The starting design was a nanobody of 116 residues, which sat with its binding loops and one face of its framework against a DUF4258 domain-containing protein from Micromonosporaceae.

The target sequence was: MARRSVWVAVLNISWRTAEKISHRHQLTADEVRDAVVCVAGLTYAWDVDVERGERAIVQVHLRGRPALVVLYPTDDPIGDIWNLGSAYFTDT

The starting nanobody was: EVQLVESGGGLVQPGRSLTLSCAASGFTFSTARLGWYRQAPGKQRELVAAIYGSKIYYADSVKGRFTISRDNAKNSIYLQMNSLRPEDTALYYCAAVLSRSRSRYWGQGTQVTVSS

Co-folded model of the target and the binder:
């Protein structure tokens, strides 16, 4: 059960995910990237999605509000390239 | 104690080449994930190249110009940088992610300056 630290060098955001977070949560891809990419000391917890497997749930603030950013690892050599699963505010 | 020591940086003219080296100790080198990052003043640290087993990654900005390689016998990785441009100017860091502990280690960096 060894788990990697979370350092995000590259965040891939599909058009579908960008559309989803914009439509449902009023978040842009750029603000999500700004909150997690190359940010030291991210606060996170590991989780397991029943269909997609292991993921990191990162706690951030977006526009001064608490939010979660869901990251799925990729198969890159060093483990620093992530796919965005979702992002949403938690104060609602 | 885990150590990563970069060397080979310097001041070079545009179009020239440099080879960076990173000597590693204190962990099982052959199974580690290894990479080169760089950080220019006022910019975020960015992933340049990474190697793990047969898998290699290059950032788009360096593909075709930079080559990462590893020598397990010398516990070292290298970055061959060809056709250097002023925008390659940065502090270059070696990084390692250990297979068992998942710990991440950084070297102290070696400066590359590309200028006329």
């Amino acid at each position: 059960m060894a788990r990697r630290s979370v350092w995000v060098a590259v965040l891939n955001i599909s058009w579908r995910t960008a559309e989803k977070i914009s439509h449902r949560h009023q978040l842009t891809a750029d603000e999500v990237r700004d909150a997690v990419v190359c940010v030291a000391g991210l606060t996170y917890a590991w989780d397991v999605d029943v269909e997609r497997g292991e993921r990191a749930i990162v706690q951030v603030h977006l526009r001064g509000r608490p939010a979660l950013v869901v990251l799925y690892p990729t198969d890159d050599p060093i483990g620093d390239i992530w796919n965005l699963g979702s992002a949403y505010f938690t104060d609602t | 104690e885990v150590q990563l020591v970069e060397s080979g940086g310097g001041l070079v003219q545009p179009g020239r080449s440099l080879t960076l080296s990173c000597a590693a100790s204190g962990f099982t080198f052959s199974t580690a994930r290894l990479g080169w990052y760089r950080q220019a003043p006022g910019k975020q640290r960015e992933l340049v190249a990474a190697i793990y087993g047969s898998k290699i990654y290059y950032a788009d900005s360096v593909k075709g110009r930079f080559t990462i390689s590893r020598d397990n016998a010398k516990n070292s990785i290298y970055l061959q940088m060809n056709s250097l441009r002023p925008e390659d100017t940065a502090l270059y860091y070696c990084a390692a992610v250990l297979s068992r502990s998942r710990s991440r280690y950084w070297g102290q960096g070696t400066q590359v300056t590309v200028s006329s």

Every structure and binding effect here was computed, not measured. Numbering runs sequentially along each chain, with no antibody scheme.

The binder gathered around a target loop bearing Pro77 and Ile78, covering them with its Arg33, Tyr37, Leu47, Ala50, Tyr52, Tyr57 and Val97. On either side, binder Lys55 formed a salt bridge with target Asp75, and binder Arg104 with target Asp80. Binder Arg104 and Trp106 also lay against the target's Trp7, while binder Arg102 rested along the target's N-terminus.

In the first round, four mutations were made to the binder: G35N, Y57D, R102P and R104H. The predicted outcome for binding was a steep decline. Tyr57 had covered target Pro77 and Ile81, a nonpolar patch ill suited to aspartate, and a short, mostly neutral histidine was unlikely to keep Arg104's bridge to target Asp80. The variant could not be placed reliably on the target, so these explanations remained inferences.

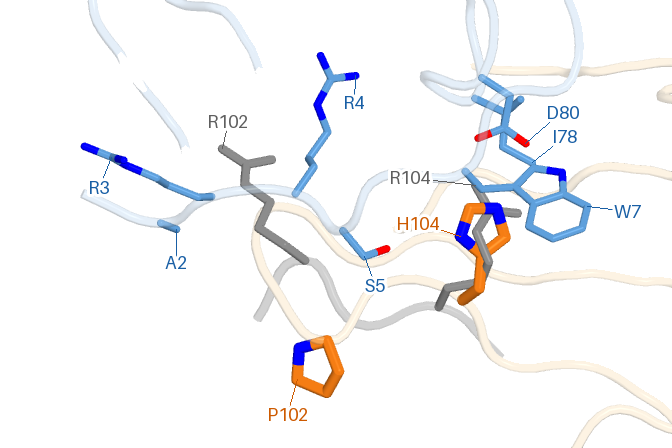
R104H and R102P are laid onto the earlier pose near target Arg4, Trp7 and Asp80, with old side chains gray, new ones orange and target residues blue. Each close-up shows one of several predicted models, with close polar atoms joined by dashes; some don't hold up in repeat predictions, and the text doesn't count them.

The variant with A95R and R100S, set against the running best, was a weaker predicted binder. Ala95 had only grazed target Ile78, and Arg100 had only grazed target Ala2. With no trustworthy structure for the variant, those faint contacts did not explain the loss.

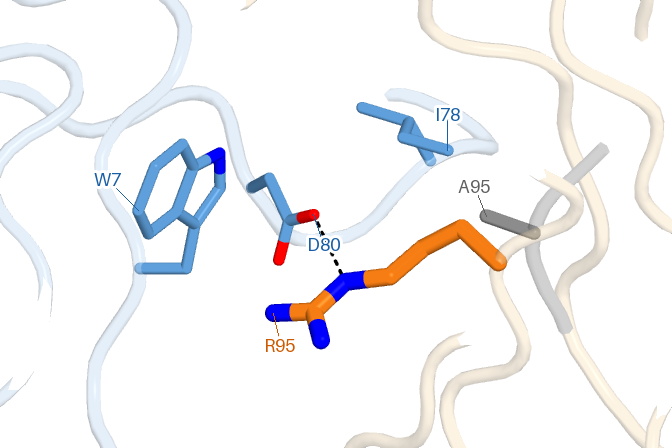
A95R is shown beside target Trp7, Ile78 and Asp80.

In round three, it seemed that R33N, G35Y, Y52H and R102Q were together about neutral for computed binding. Yet the nanobody sat differently. Asn33 lacked Arg33's hydrogen bonds to the target loop, Tyr35 bonded to the backbone of target Ala9, and position 52 moved from target Pro77 to Cys38. Gln102 made a hydrogen bond to the target's own Arg33. The new arrangement offered no advantage, and the starting design stayed the running best.

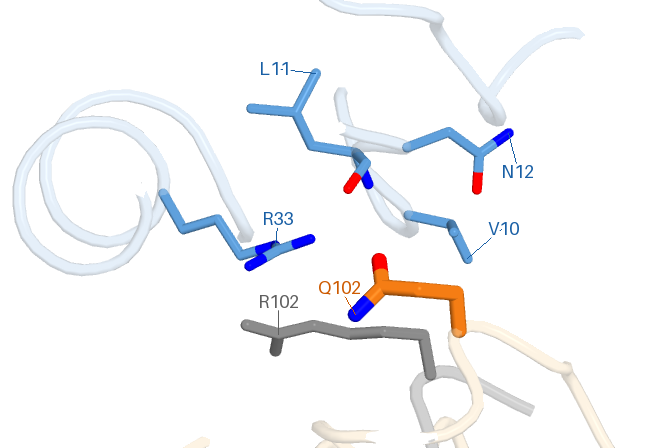
R102Q is shown near target Val10, Asn12 and Arg33, with the old binder laid onto the new pose.

Grafting Y57L and R104K onto the running best loosened its modelled grip. Both look conservative, but leucine lacks the broad ring that had covered target Pro77 and Ile81. Lysine keeps the charge that had met target Asp80 but loses arginine's flat guanidinium group, which suits a neighbor like target Trp7. Either loss might have mattered, though the variant's placement was uncertain.

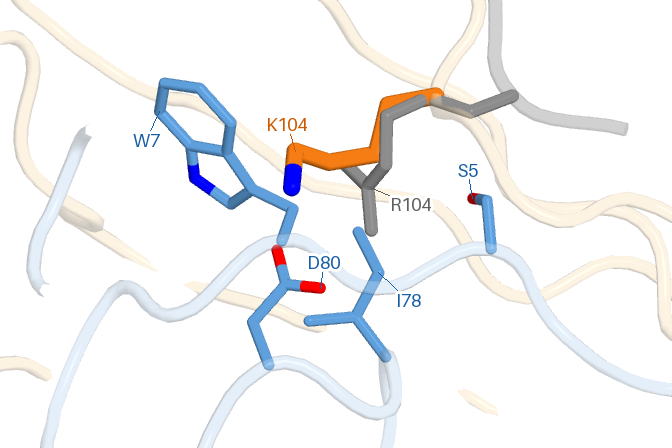
R104K is overlaid on the earlier pose beside target Ser5, Trp7 and Asp80.

Round five brought R33G, L34V, A50V and V97I, and the outcome for predicted binding was a decline. No dependable pose emerged. Glycine could not supply Arg33's side-chain reach to the backbone of target Asp76 and Pro77. Ala50 and Val97 already touched target Ile78, so enlarging them may also have crowded the loop.

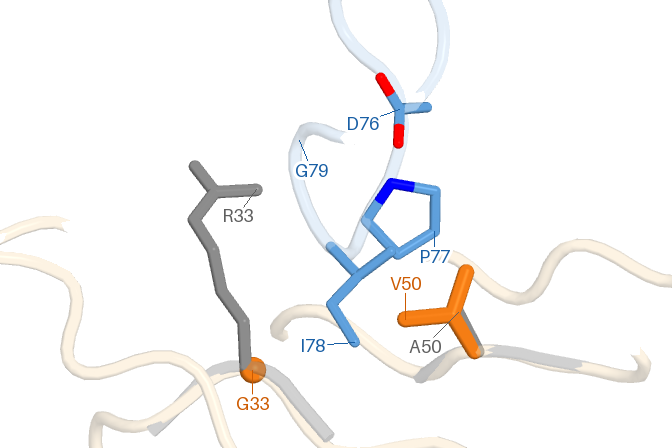
R33G and A50V are laid onto the earlier pose around target Asp76, Pro77 and Ile78.

The R33V and Y52M variant was expected to bind more weakly than the running best. Both original residues had pressed against target Pro77. Valine has no side-chain hydrogen bond donor, and methionine offers no aromatic face for a proline to lie on. Those were plausible costs, although the new contacts could not be established.

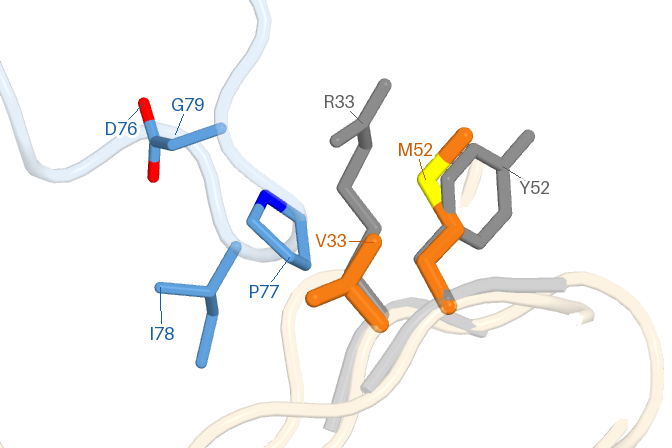
R33V and Y52M appear on the earlier pose with target Asp76, Pro77 and Ile78.

In round seven, S54D, K55Y, Y57D and R104Y, when placed in the running best, appeared strongly unfavorable to predicted binding. The set removed the positive partners of target Asp75 and Asp80 and added negative charge to a binder facing an acidic loop. Poor charge matching was a likely cause, but the variant had no well-defined position to inspect.

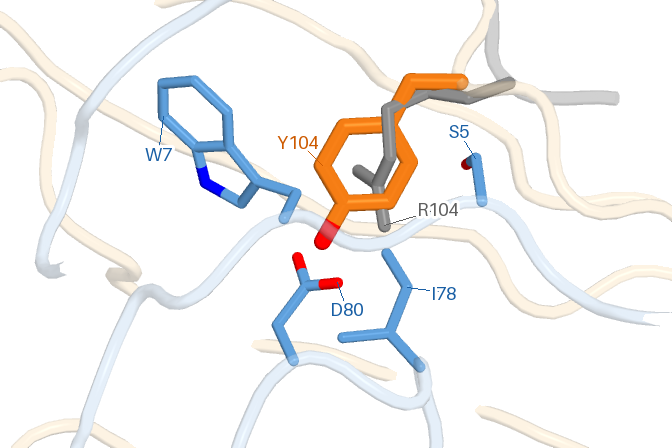
R104Y is superimposed on the earlier pose near target Trp7, Ile78 and Asp80.

Adding L34F and Y52W to the running best greatly loosened its computed hold. Leu34 had scarcely reached target Ile78, while Tyr52 had rested on target Pro77. Position 34 usually points into a nanobody's core, so phenylalanine may have disturbed the fold, or tryptophan may have been too bulky beside the proline. How this variant sat was unresolved.

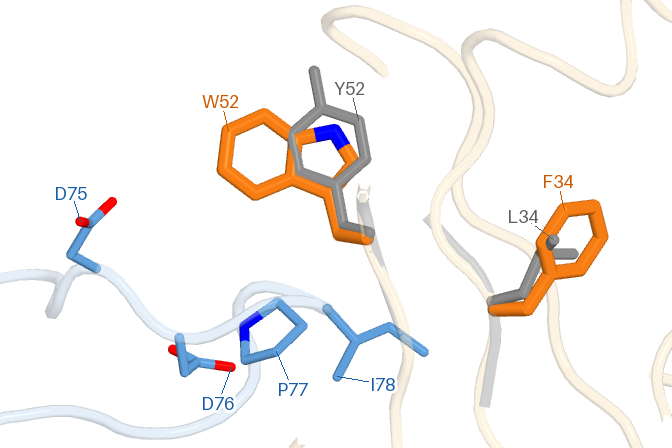
Y52W and L34F are set on the earlier pose alongside target Asp75 through Ile78.

In round nine, A95R and R102W were made in the binder, still the starting design. The predicted outcome was a large improvement, and this variant became the running best. Where alanine had hardly reached, Arg95 lay along target Ile78 and formed a salt bridge with Asp80. Trp102 settled against target Arg4 and Gly79, and its backbone made a hydrogen bond to target Ser5. Binder Tyr37 gave up target Ile78 for a hydrogen bond to Trp7, and both it and binder Leu47 gained contact with target Ala9.

Remember that A95R had also been in the weaker variant of round two. Perhaps tryptophan, spanning the target's N-terminal segment and its acidic loop, seated the binder so that Arg95 could be useful. Neither mutation was tried alone, so the credit belonged to the pair.

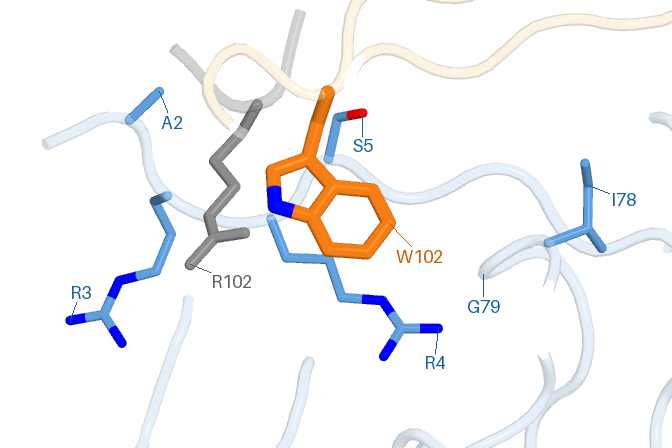
R102W is shown among target Arg3, Arg4, Ser5 and Gly79.

The variant with K55N, R100S, S101D and S103E, set against that new running best, was a stronger predicted binder, and all four mutations were carried forward. Asn55 traded lysine's salt bridge with target Asp75 for a hydrogen bond to that residue's backbone, while staying against Pro77. Ser100 and Asp101 only brushed target Ala2, as their predecessors had, and Glu103 made no lasting contact. A more negative CDR3 loop may have suited the nearby target Arg3 and Arg4, but the contacts did not single out a cause.

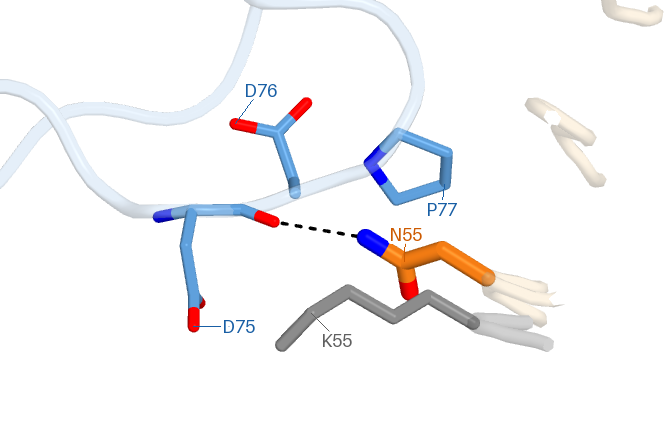
K55N is shown next to target Asp75, Asp76 and Pro77.

In round eleven, it seemed that I51W, R95I, W102D and R104H were very unfavorable to modelled binding. In the running best, Arg104 now made hydrogen bonds to target Ser5 and the Gly79 backbone, besides meeting Trp7 and Asp80. This set removed both arginines paired with Asp80, along with the ring at 102. That probably stripped away too much, and no convincing pose was found.

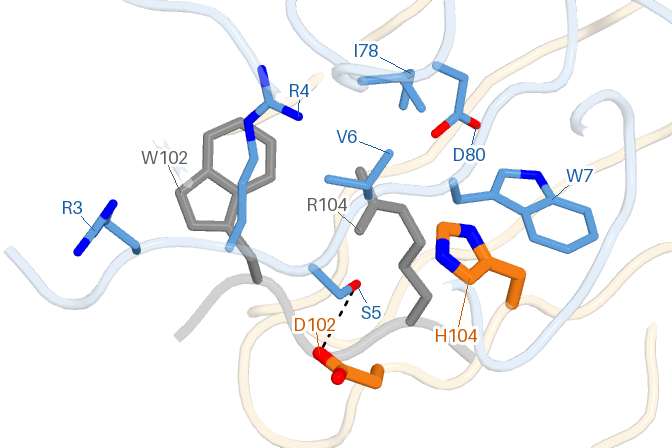
R104H and W102D are drawn with target Arg4, Ser5, Trp7 and Asp80.

Grafting N55D and R104Q onto the running best sharply loosened its predicted grip. Asp55 still touched target Pro77 but lost the bond to the Asp75 backbone, consistent with aspartate lacking asparagine's donor group. Gln104 stayed against target Trp7 without arginine's salt bridge or hydrogen bonds. The binder shifted, and its Ala50 and Tyr57 came away from target Pro77, suggesting that the polar contacts had helped to align the nonpolar ones.

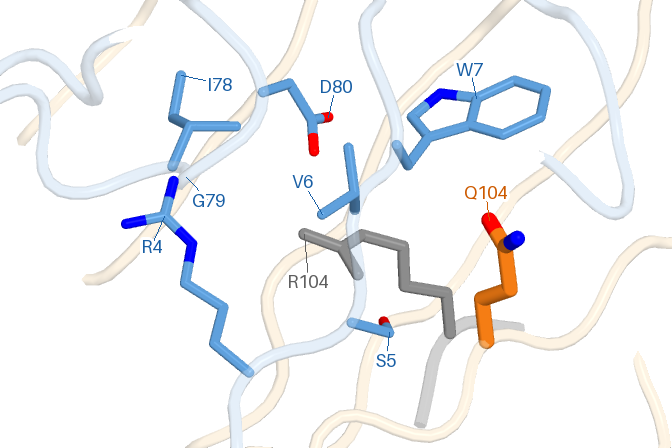
R104Q is shown amid target Ser5, Trp7, Gly79 and Asp80.

Round thirteen introduced N55S and R95A, and the computed result was a large decline in binding. The shorter serine lost the hydrogen bond to target Asp75, and alanine gave up the bridge to target Asp80 and most of the contact with Ile78. Binder Trp102 also slipped off target Arg3 and Gly79, and Arg104 lost its bond to the target's Ser5 backbone. This fitted the idea that these CDR3 residues supported one another, though N55S may have shared the blame.

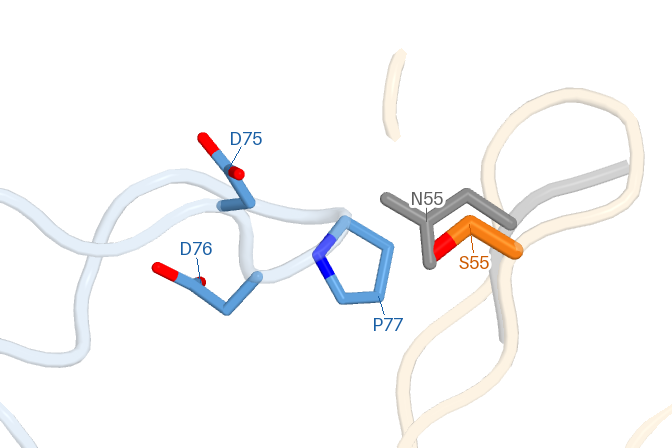
N55S is pictured beside target Asp75, Asp76 and Pro77.

The R33Y and R95K variant, compared with the running best, was predicted to be a much weaker binder. Arg33 had bonded to the backbone of target Pro77, a geometry that a rigid tyrosine might not reproduce. Lysine preserved the charge at 95, but has less reach and fewer donors to offer target Asp80. Without a reliable structure, both explanations stayed tentative.

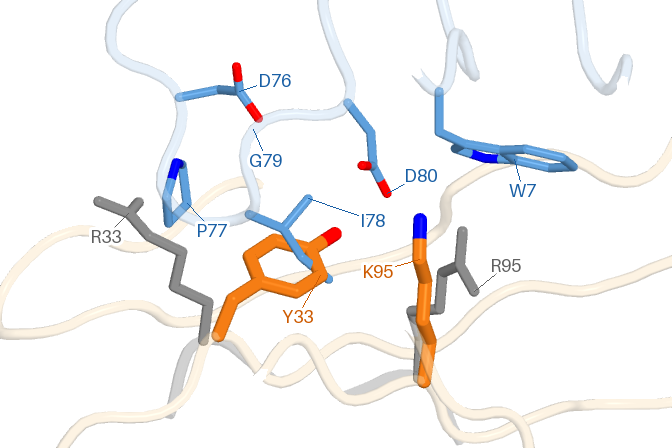
R33Y and R95K are laid onto the earlier pose near target Pro77, Ile78 and Asp80.

In round fifteen, L34I and V97I appeared highly unfavorable to computed binding. Ile34 still skimmed target Ile78, and Ile97 still pressed on it. Farther away, binder Asn55 lost its bond to target Asp75, and Trp102 lost touch with target Arg3. Small changes of shape may have nudged the binding loops, but the contacts hardly accounted for so large a drop.

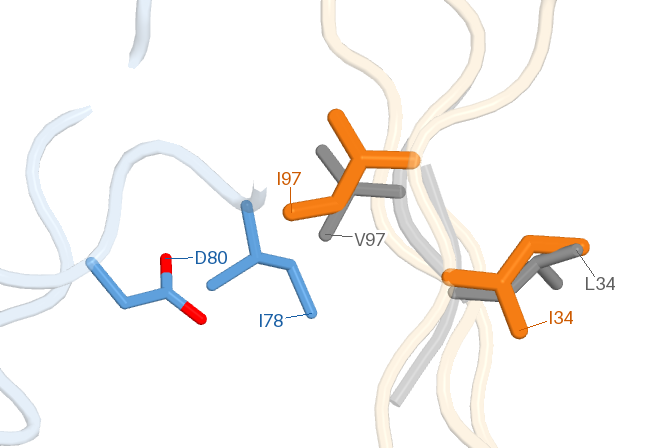
V97I and L34I are shown with target Ile78 and Asp80.

Putting N55Y, R95A, W102R and R104K into the running best greatly weakened its expected hold. Each mutation replaced a residue with a polar contact: Asn55 to target Asp75, Arg95 and Arg104 to target Asp80, and Trp102 to target Ser5. Arginine at 102 also returned positive charge to the neighborhood of target Arg3 and Arg4. The losses probably compounded, and the variant found no clear seat.

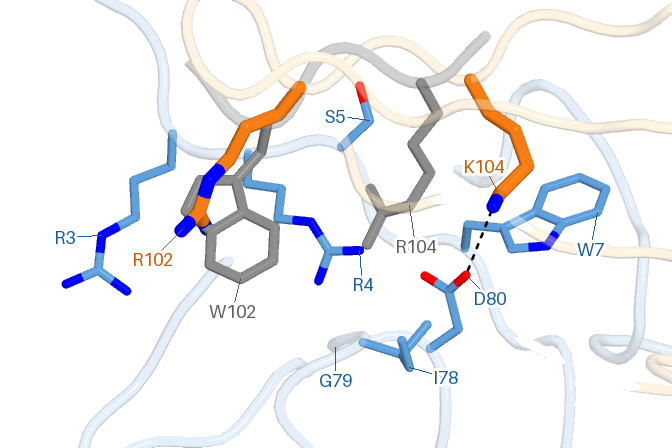
R104K and W102R are displayed with target Arg3, Arg4, Trp7 and Asp80.

In round seventeen, the binder received A50F, I56W, R95M and W102Q. The predicted outcome was a severe decline. The pose shifted, and Trp56, Met95 and Gln102 made no consistent contact with the target. Phe50 kept target Ile78 but not Pro77, which binder Arg33 also released. A large ring in alanine's place may have pushed the loop away just as the CDR3 anchors were removed.

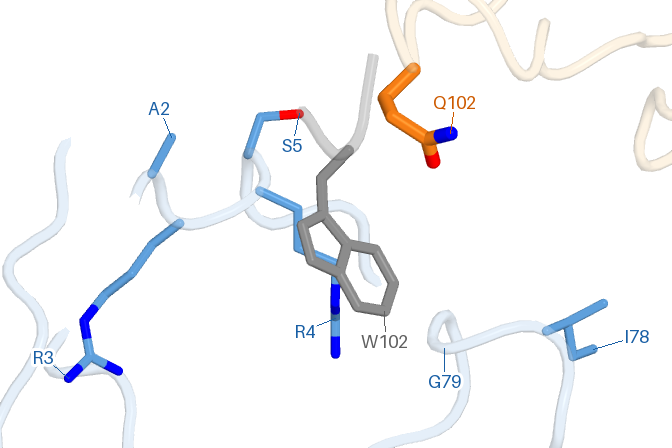
W102Q is shown near target Arg3, Arg4, Ser5 and Gly79.

The best design overall was therefore the one from round ten, carrying K55N, A95R, R100S, S101D, R102W and S103E. It was predicted to bind far better than the start, with a confidently modelled interface.

Its sequence was: EVQLVESGGGLVQPGRSLTLSCAASGFTFSTARLGWYRQAPGKQRELVAAIYGSNIYYADSVKGRFTISRDNAKNSIYLQMNSLRPEDTALYYCRAVLSSDWERYWGQGTQVTVSS

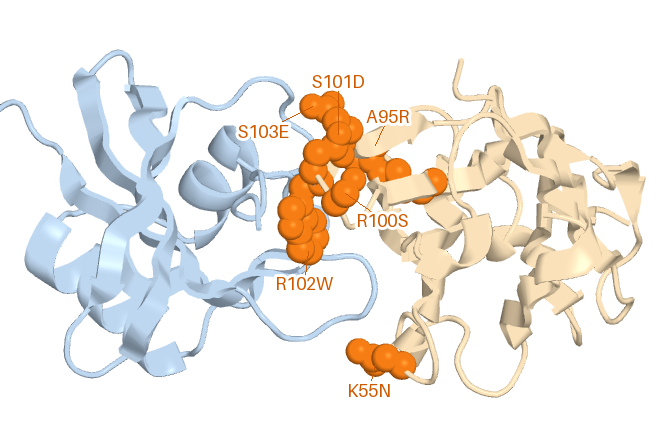
The whole final complex is shown with the target pale blue, the binder pale orange and the side chains that differ from the start as orange spheres.

So what did this target want from a binder? The predictions favored a close nonpolar fit around target Pro77 and Ile78, supplied by binder Leu47, a small Ala50, Val97, and the rings of Tyr52 and Tyr57. At the rim, they favored hydrogen bond donors for the loop's backbone, namely binder Arg33 and Asn55. They favored arginines at binder positions 95 and 104, joining Tyr37 around target Asp80, with Arg104 and Trp106 against target Trp7. Arg95 paid off in company with Trp102, whose broad ring spanned target Arg4 and Gly79.

Because mutations always came in groups, the warnings applied to combinations. The predictions disfavored sets that replaced the arginines at Asp80, even with lysine, put aspartate at binder position 55 or 57 beside the acidic loop, or added bulk at binder position 50, 52 or 97. Added negative charge was accommodated at binder positions 101 and 103, on the fringe of the interface.